Target, a GFA family protein from Nocardia sp. NBC_01388: MDGKFLSSVLGAQQLRSQVDGGCLCGNIRFSATGAPDFPHLCSCEHCQRLSGAPVMSWVSFPSEGFEWTGPGGEPTWFETFPQICRGFCPSCGSTMASKGDEEGLVGVTMMSLDDHTSLVPERQSFRPNAVPWLPIVGAQD

Starting nanobody (VHH), numbered sequentially along the chain: QVQLVESGGGLVQAGGSLRLSCAASGSIFEIAERGWYRQAPGKQRELVAAIYYGDKTTYADSVKGRFTLSRDNAKNTVYLQMNSLKPEDTAVYYCNVEFIRSYWGQGTQVTVSS

Here is the predicted structure of the unmutated complex.
Amino acid sequence: MDGKFLSSVLGAQQLRSQVDGGCLCGNIRFSATGAPDFPHLCSCEHCQRLSGAPVMSWVSFPSEGFEWTGPGGEPTWFETFPQICRGFCPSCGSTMASKGDEEGLVGVTMMSLDDHTSLVPERQSFRPNAVPWLPIVGAQD
Amino acid sequence: QVQLVESGGGLVQAGGSLRLSCAASGSIFEIAERGWYRQAPGKQRELVAAIYYGDKTTYADSVKGRFTLSRDNAKNTVYLQMNSLKPEDTAVYYCNVEFIRSYWGQGTQVTVSS
């Protein structure tokens, strides 16, 4: 029953309302009470170089209701493009967040979520920069 | 919110040319991908051409050498110059802006008659 990306989104909209996540080592953690927004893959150069992977997976949450909860507070922010930052854990190196790319939203990597199994990427962005040896996930065929 | 308006579609004979325009309202980050997709009846929507920061462009193999994507940042507009049109280019053409979210125009019909 995998058309259930929508069920996953609807569940969050039904006030089951907090998701949690964090880096590999637990130093940086977060909670979010808003609905997850736009699960997607990205193959831009920044995502590739920062992760060492051909794609990164992302989902956003409203900044309202988003909170850094771990002993390390907020991740360390690196500006990758004017006003756009990527957040990483300085203890373990996990790249896990983005900010500044959309007003009112905080992005997290989907694999930073404690429960990411019900989110299905809607699309892959920057497809022209994708590597040719990895099929595009979620492509319309 | 970003709104996209396509123009320039129409009917043209094979071998002819059309220039599509996509004007955007609202702010678009320079790093965002902008491009054109097309969908023929009964087929999946496919990428035609895309441009992103540093003016890097990508074209579908079927249009390379015939189509040219360009942009005018002052007008917040991207253009698709389509030359040497073939009947198989017949489709609805959609412009797209992609960064975190996808924004799509309503589409403009291109019909190439033999």
């Amino acid at each position: 029953m995998d058309g259930k990306f929508l069920s996953s989104v609807l569940g969050a909209q039904q006030l089951r309302s907090q998701v949690d996540g964090g880096c590999l080592c637990g130093n940086i953690r977060f909670s979010a009470t808003g609905a997850p927004d736009f699960p997607h893959l990205c193959s831009c150069e920044h995502c590739q170089r920062l992760s060492g992977a051909p794609v990164m997976s992302w989902v956003s949450f409203p900044s309202e209701g988003f909170e850094w909860t771990g002993p390390g507070g907020e991740p360390t922010w690196f500006e990758t493009f004017p006003q756009i930052c990527r957040g990483f854990c300085p203890s373990c190196g996990s790249t896990m967040a983005s900010k500044g790319d959309e007003e009112g939203l905080v992005g997290v990597t989907m694999m930073s979520l404690d429960d990411h199994t019900s989110l299905v990427p809607e699309r892959q962005s920057f497809r022209p920069n994708a590597v040719p040896w990895l099929p595009i996930v979620g492509a319309q065929d | 919110q970003v709104q996209l308006v396509e123009s320039g579609g129409g009917l043209v004979q094979a071998g002819g040319s059309l220039r599509l325009s996509c004007a955007a309202s609202g702010s678009i980050f320079e790093i965002a991908e902008r491009g054109w997709y097309r969908q023929a009846p009964g087929k999946q929507r496919e990428l035609v051409a895309a441009i992103y920061y540093g003016d890097k462009t990508t074209y579908a193999d079927s249009v390379k050498g015939r189509f040219t994507l360009s942009r005018d940042n002052a007008k917040n507009t991207v253009y698709l110059q389509m030359n040497s049109l073939k009947p198989e280019d017949t489709a609805v053409y959609y412009c797209n802006v992609e960064f975190i979210r996808s924004y799509w125009g309503q589409g403009t019909q291109v019909t190439v008659s033999s």

All structures and binding effects described here were computed, and none was measured.

## Variant 1

Given E33L+Y53H+F99E, the model expected diminished binding. In the parent sequence, E33 hydrogen-bonded to the backbone of target F126, F99 lay against target I84 and D101, and Y53 had no consistent partner. The variant could not be placed reliably. Losing a hydrogen bond or bringing a carboxylate near target D101 may have contributed, but these effects were not separated.

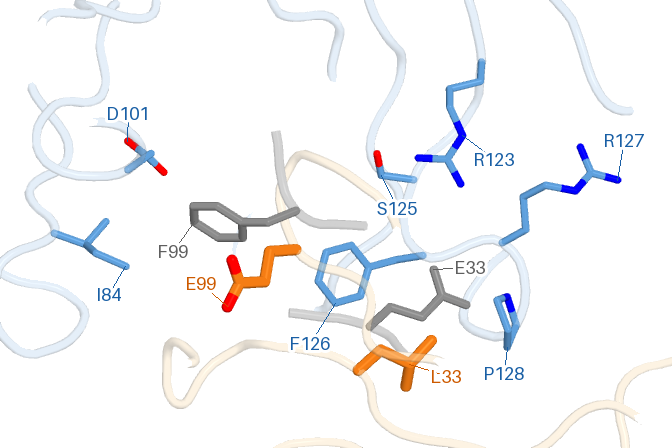
E33L and F99E near target I84, D101 and F126, with old side chains in gray, new ones in orange and target residues in blue. Throughout, dashed lines are the polar contacts of just the one model drawn; the text follows the consensus of the predictions, so the two can differ.

## Variant 2

With R101K, the modelled complex seemed more loosely bound. Binder R101 had formed a salt bridge with target D37 and touched E102 and L105, whereas the variant had no well-defined binding mode. Because lysine preserved the charge, the reach or hydrogen-bonding geometry of arginine probably mattered.

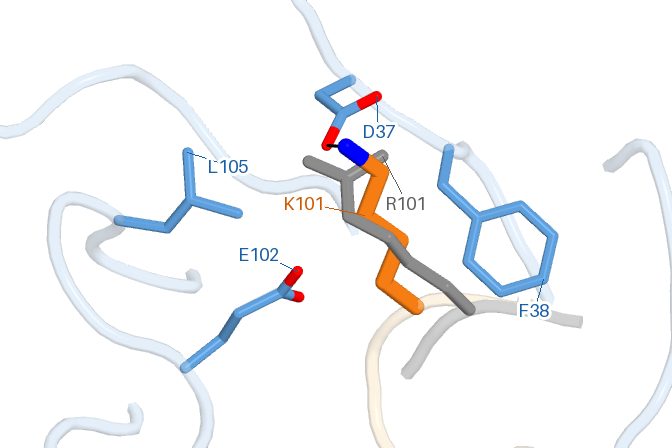
R101K beside target D37, F38, E102 and L105.

## Variant 3

The binder with E33T+E98D was predicted to underperform the parent sequence, and its position on the target was uncertain. Both substitutions shortened interacting side chains: E33 had reached the backbone of target F126, and E98 had formed a salt bridge with target R123. Either replacement may have fallen short of its partner.

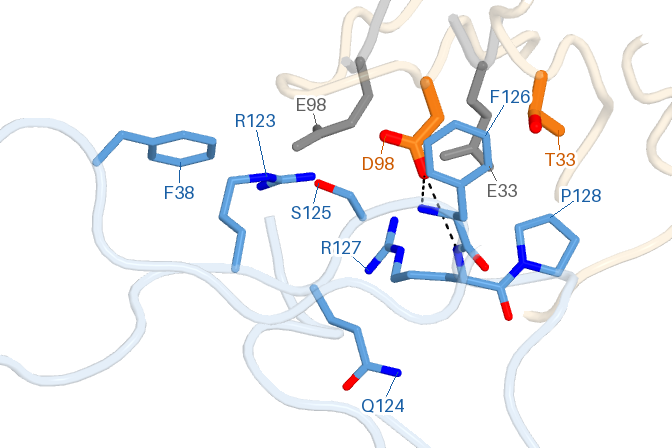
E33T and E98D near target R123, S125 and F126.

## Variant 4

Given E98L+R101N, computed binding was diminished, and no dependable pose emerged. These neutral CDR3 residues could not reproduce the salt bridges from binder E98 to target R123 and from binder R101 to target D37, a plausible reason for the decline.

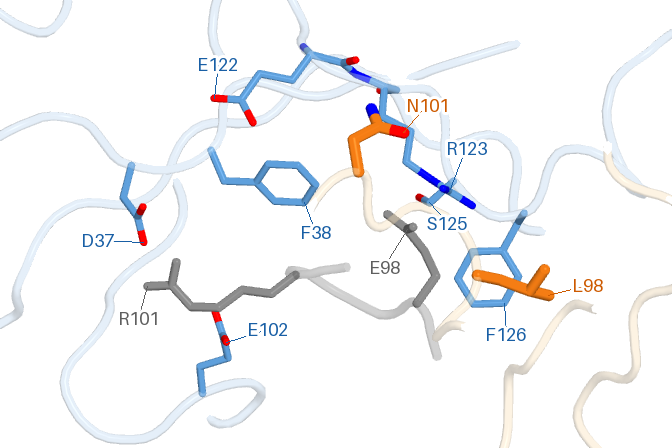
E98L+R101N laid onto the parent's pose, near target D37, E102 and R123.

## Variant 5

With E33H, the modelled complex seemed about as tightly bound, and the parent sequence was retained. Histidine rested against target F126 and P128 in place of the glutamate's hydrogen bond, and the binder shifted. Its E98 gave up the salt bridge with target R123 and bonded to the F126 backbone, while its F99 and I100 reached target F81 and F38, respectively. Binder F29 and Y52 lost their respective contacts with target I84 and F126. Gains and losses apparently cancelled.

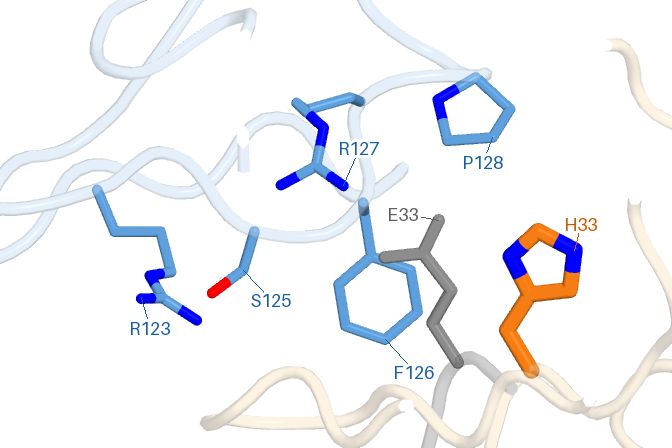
E33H beside target F126, R127 and P128.

## Variant 6

The binder with Y53R+T58S underperformed the parent sequence in the prediction and could not be positioned with confidence. In CDR2, T58 had touched target P128, and serine lacked the methyl group that may have supported this contact. Binder Y53 had no persistent partner, so the contacts left its role unexplained.

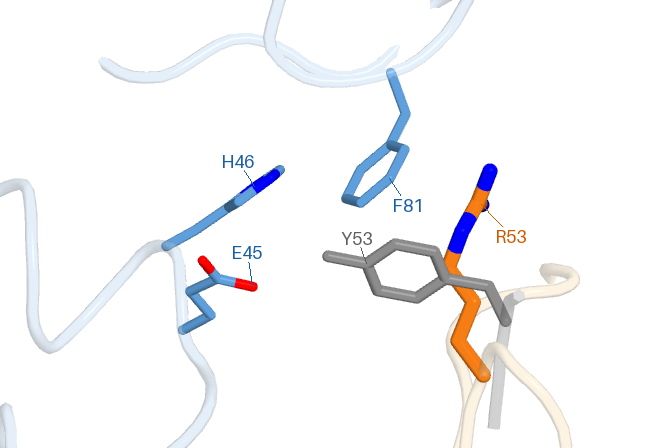
Y53R with target E45, H46 and F81.

## Variant 7

Given K56R+F99K, the model expected weaker binding and found no reliable arrangement. Binder K56 had made no stable contact, whereas F99 had adjoined target I84 and D101. Both charges had now appeared at position 99 in poorer variants, suggesting a preference for a hydrophobic residue, although neither was tested alone.

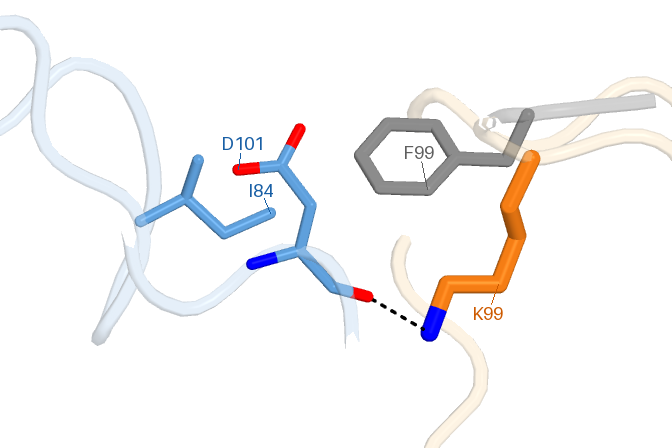
F99K beside target I84 and D101.

## Variant 8

With I31L+E98K+Y103F, the predicted complex seemed looser, and its geometry was uncertain. Binder I31 had contacted target F81 and F126, while Y103 had only grazed target E102. E98K replaced the salt-bridge partner of target R123 with a like charge, making repulsion one possible cause.

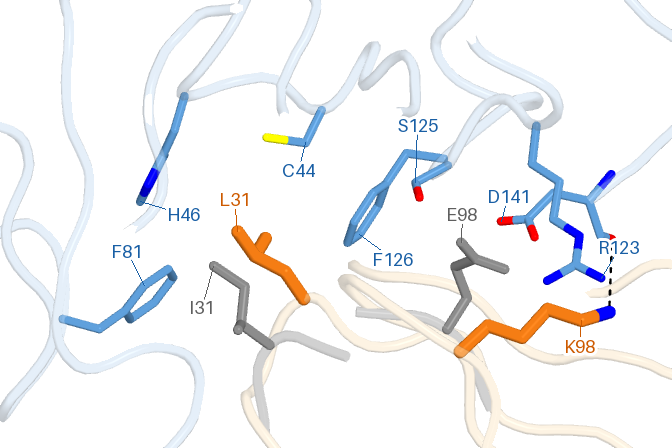
I31L and E98K near target F81, R123 and F126.

## Variant 9

The binder with I100L was predicted to outbind the parent sequence by a wide margin and replaced it. Binder I100 had leaned on target D101. L100 instead lay against target K99 and L105 and hydrogen-bonded through its backbone to target S60, while binder E98 gained a hydrogen bond to target S125. Moving the side-chain branch one carbon outward may have let CDR3 seat more closely without adding bulk.

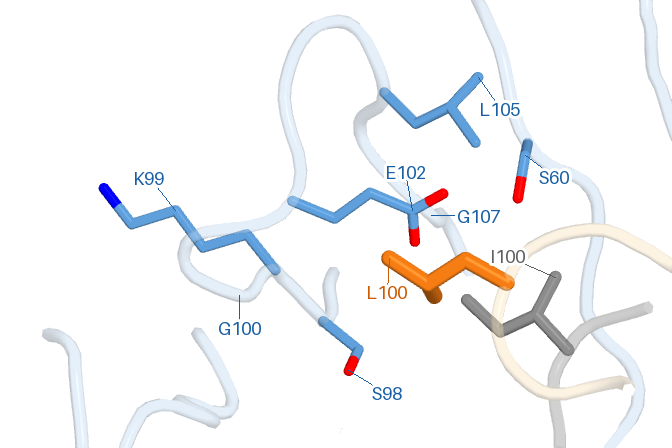
I100L among target S60, S98, K99 and L105.

## Variant 10

Given I31R+L100H+S102N, expected binding was greatly diminished, with no trustworthy pose. In the new parent sequence, I31 touched target F81, L100 lay by target L105, and S102 contacted target F38 and hydrogen-bonded to R123. Introducing polar groups at hydrophobic contacts, or disturbing the serine's bond, could have accounted for the loss.

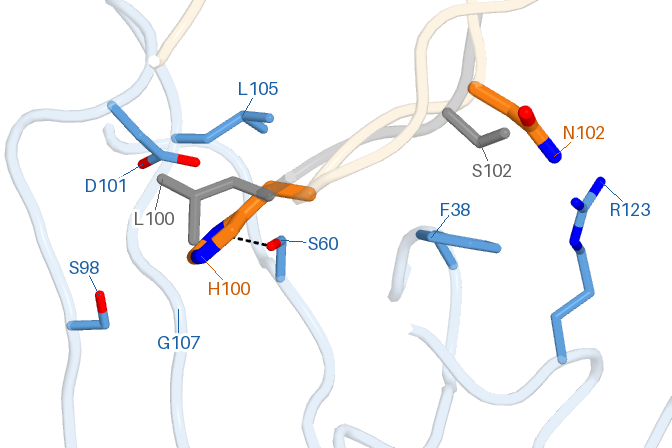
L100H and S102N near target F38, S60, L105 and R123.

## Variant 11

With Y52I+T58Y, the modelled complex seemed more tightly bound, and both substitutions were carried forward. Binder I52 preserved contact with target F126 and P128, while Y58 extended its position's reach from target P128 to R127. Binder E33 gained contacts with target S125 and F126 and a hydrogen bond to the R127 backbone, although binder E98 lost its bond to S125. Redistributing bulk within CDR2 probably improved the fit to this segment.

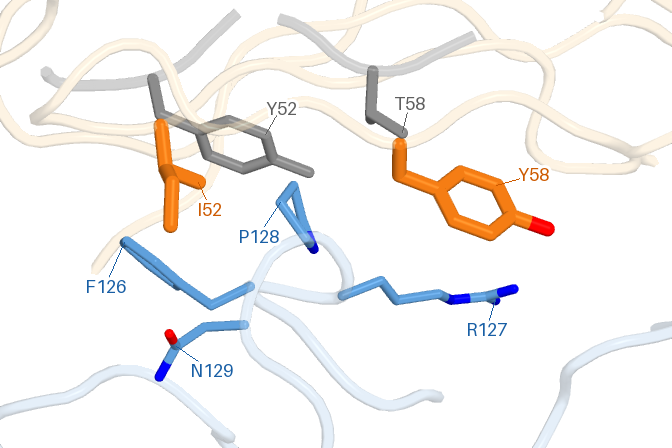
Y52I+T58Y beside target F126, R127, P128 and N129.

## Variant 12

The binder with E98Y+F99Y+L100F was computed to underperform the parent sequence. Its Y98 and Y99 hydrogen-bonded to target H40 and the P82 backbone, respectively, and its F100 touched a broad patch including target I84 and L105. Target R123 gained hydrogen bonds from binder Y37 and N96 but lost the E98 salt bridge and contact with W104. The backbone bonds from binder position 100 to target S60 and E102 also disappeared. The added aromatic contacts apparently did not compensate.

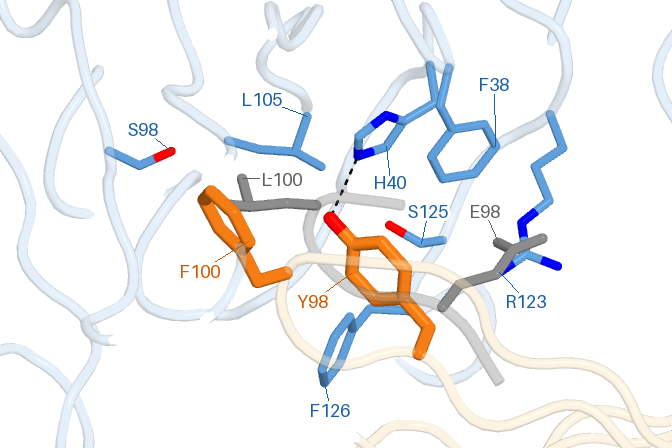
E98Y and L100F near target F38, H40, L105 and R123.

## Variant 13

Given I28L+I51E+S102N, the model expected much weaker binding. Binder position 28 lost contact with target E102, position 51 no longer brushed target P128, and N102 stayed against target F38 without the hydrogen bond to R123. Binder E33 and Y58 also disengaged from target R127. S102N had now featured in both large predicted losses, but never in isolation.

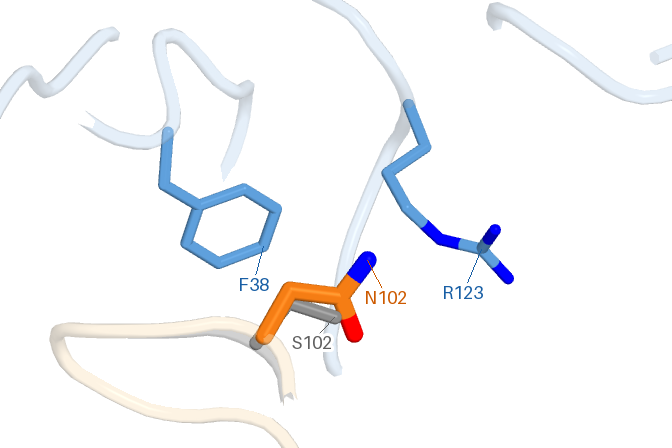
S102N beside target F38 and R123.

## Variant 14

With F29P+A32S+G54D, the predicted complex seemed tighter, and this variant became the parent sequence. Binder F29 had by then no regular partner, whereas P29 met target D101 and E102. Binder S32, like alanine, only skimmed target F126, position 54 still lacked a lasting contact, and K56 lost a hydrogen bond to target N129. Proline may have helped through its contacts or by stiffening CDR1, but its contribution was not isolated.

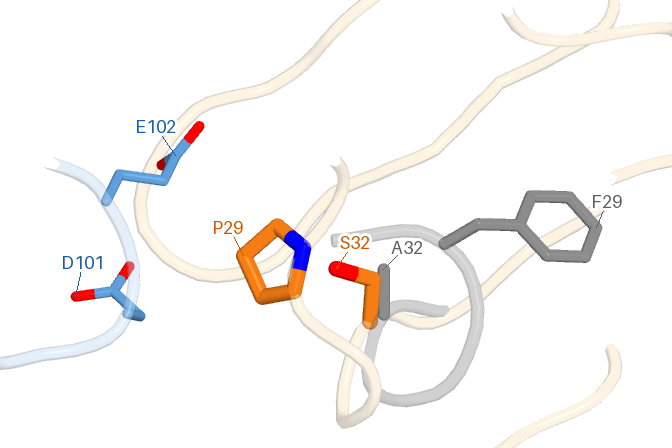
F29P and A32S with target D101 and E102, the old binder laid onto the new pose.

## Variant 15

The binder with I52F was predicted to fall far below the parent sequence. F52 still touched target F126 and P128, but binder E33 lost its bond to the backbone of target R127, and binder Y58 also parted from that residue. New interactions of binder E98 and L100 with target S125 and L105, respectively, did not offset this. The larger ring may have held its neighbours away from the target, consistent with the earlier gain when tyrosine was replaced here.

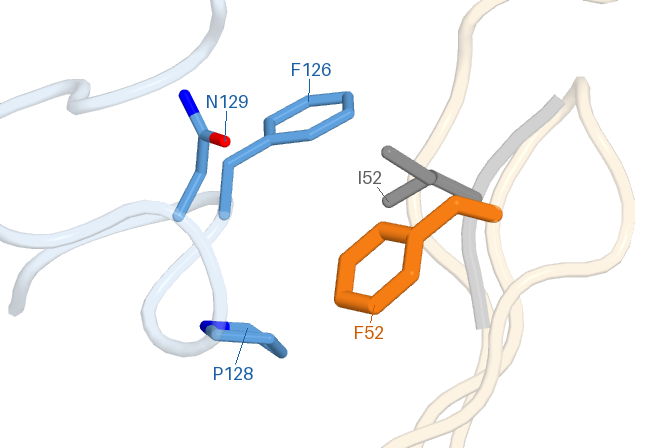
I52F beside target F126, P128 and N129.

## Final design and target preferences

The best design combined F29P+A32S+Y52I+G54D+T58Y+I100L and was predicted to bind far better than the starting nanobody, with a confidently modelled interface.

Final sequence: QVQLVESGGGLVQAGGSLRLSCAASGSIPEISERGWYRQAPGKQRELVAAIIYDDKTYYADSVKGRFTLSRDNAKNTVYLQMNSLKPEDTAVYYCNVEFLRSYWGQGTQVTVSS

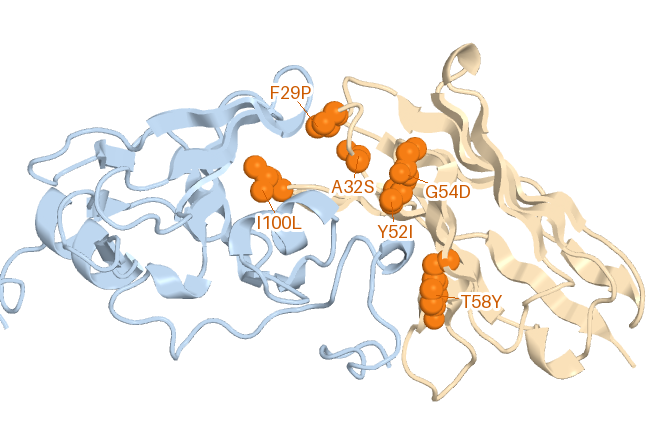
The final complex, with the target in pale blue, the binder in pale orange and side chains differing from the start as orange spheres.

In CDR3, the predictions favored leucine at position 100, with its backbone bonded to target S60, and arginine at 101, paired with target D37. Evidence from combined substitutions also supported glutamate at 98 and serine at 102, both facing target F38 and R123, and phenylalanine at 99 against target I84 and F126.

Along target F126 to P128, the predictions favored an aliphatic isoleucine at binder position 52, a broad tyrosine at 58 and a glutamate at 33 able to reach the target backbone. In the rest of CDR1, E30 and I31 covered target F81, and P29 met target D101 and E102.

The clearest choices to avoid were lysine at 101, phenylalanine at 52 and isoleucine at 100. Less certainly, the predictions disfavored charge at 99, replacement of E98, rings at 100 and asparagine at 102. Overall, they favored hydrophobic side chains shaped to leave the surrounding hydrogen bonds and salt bridges intact.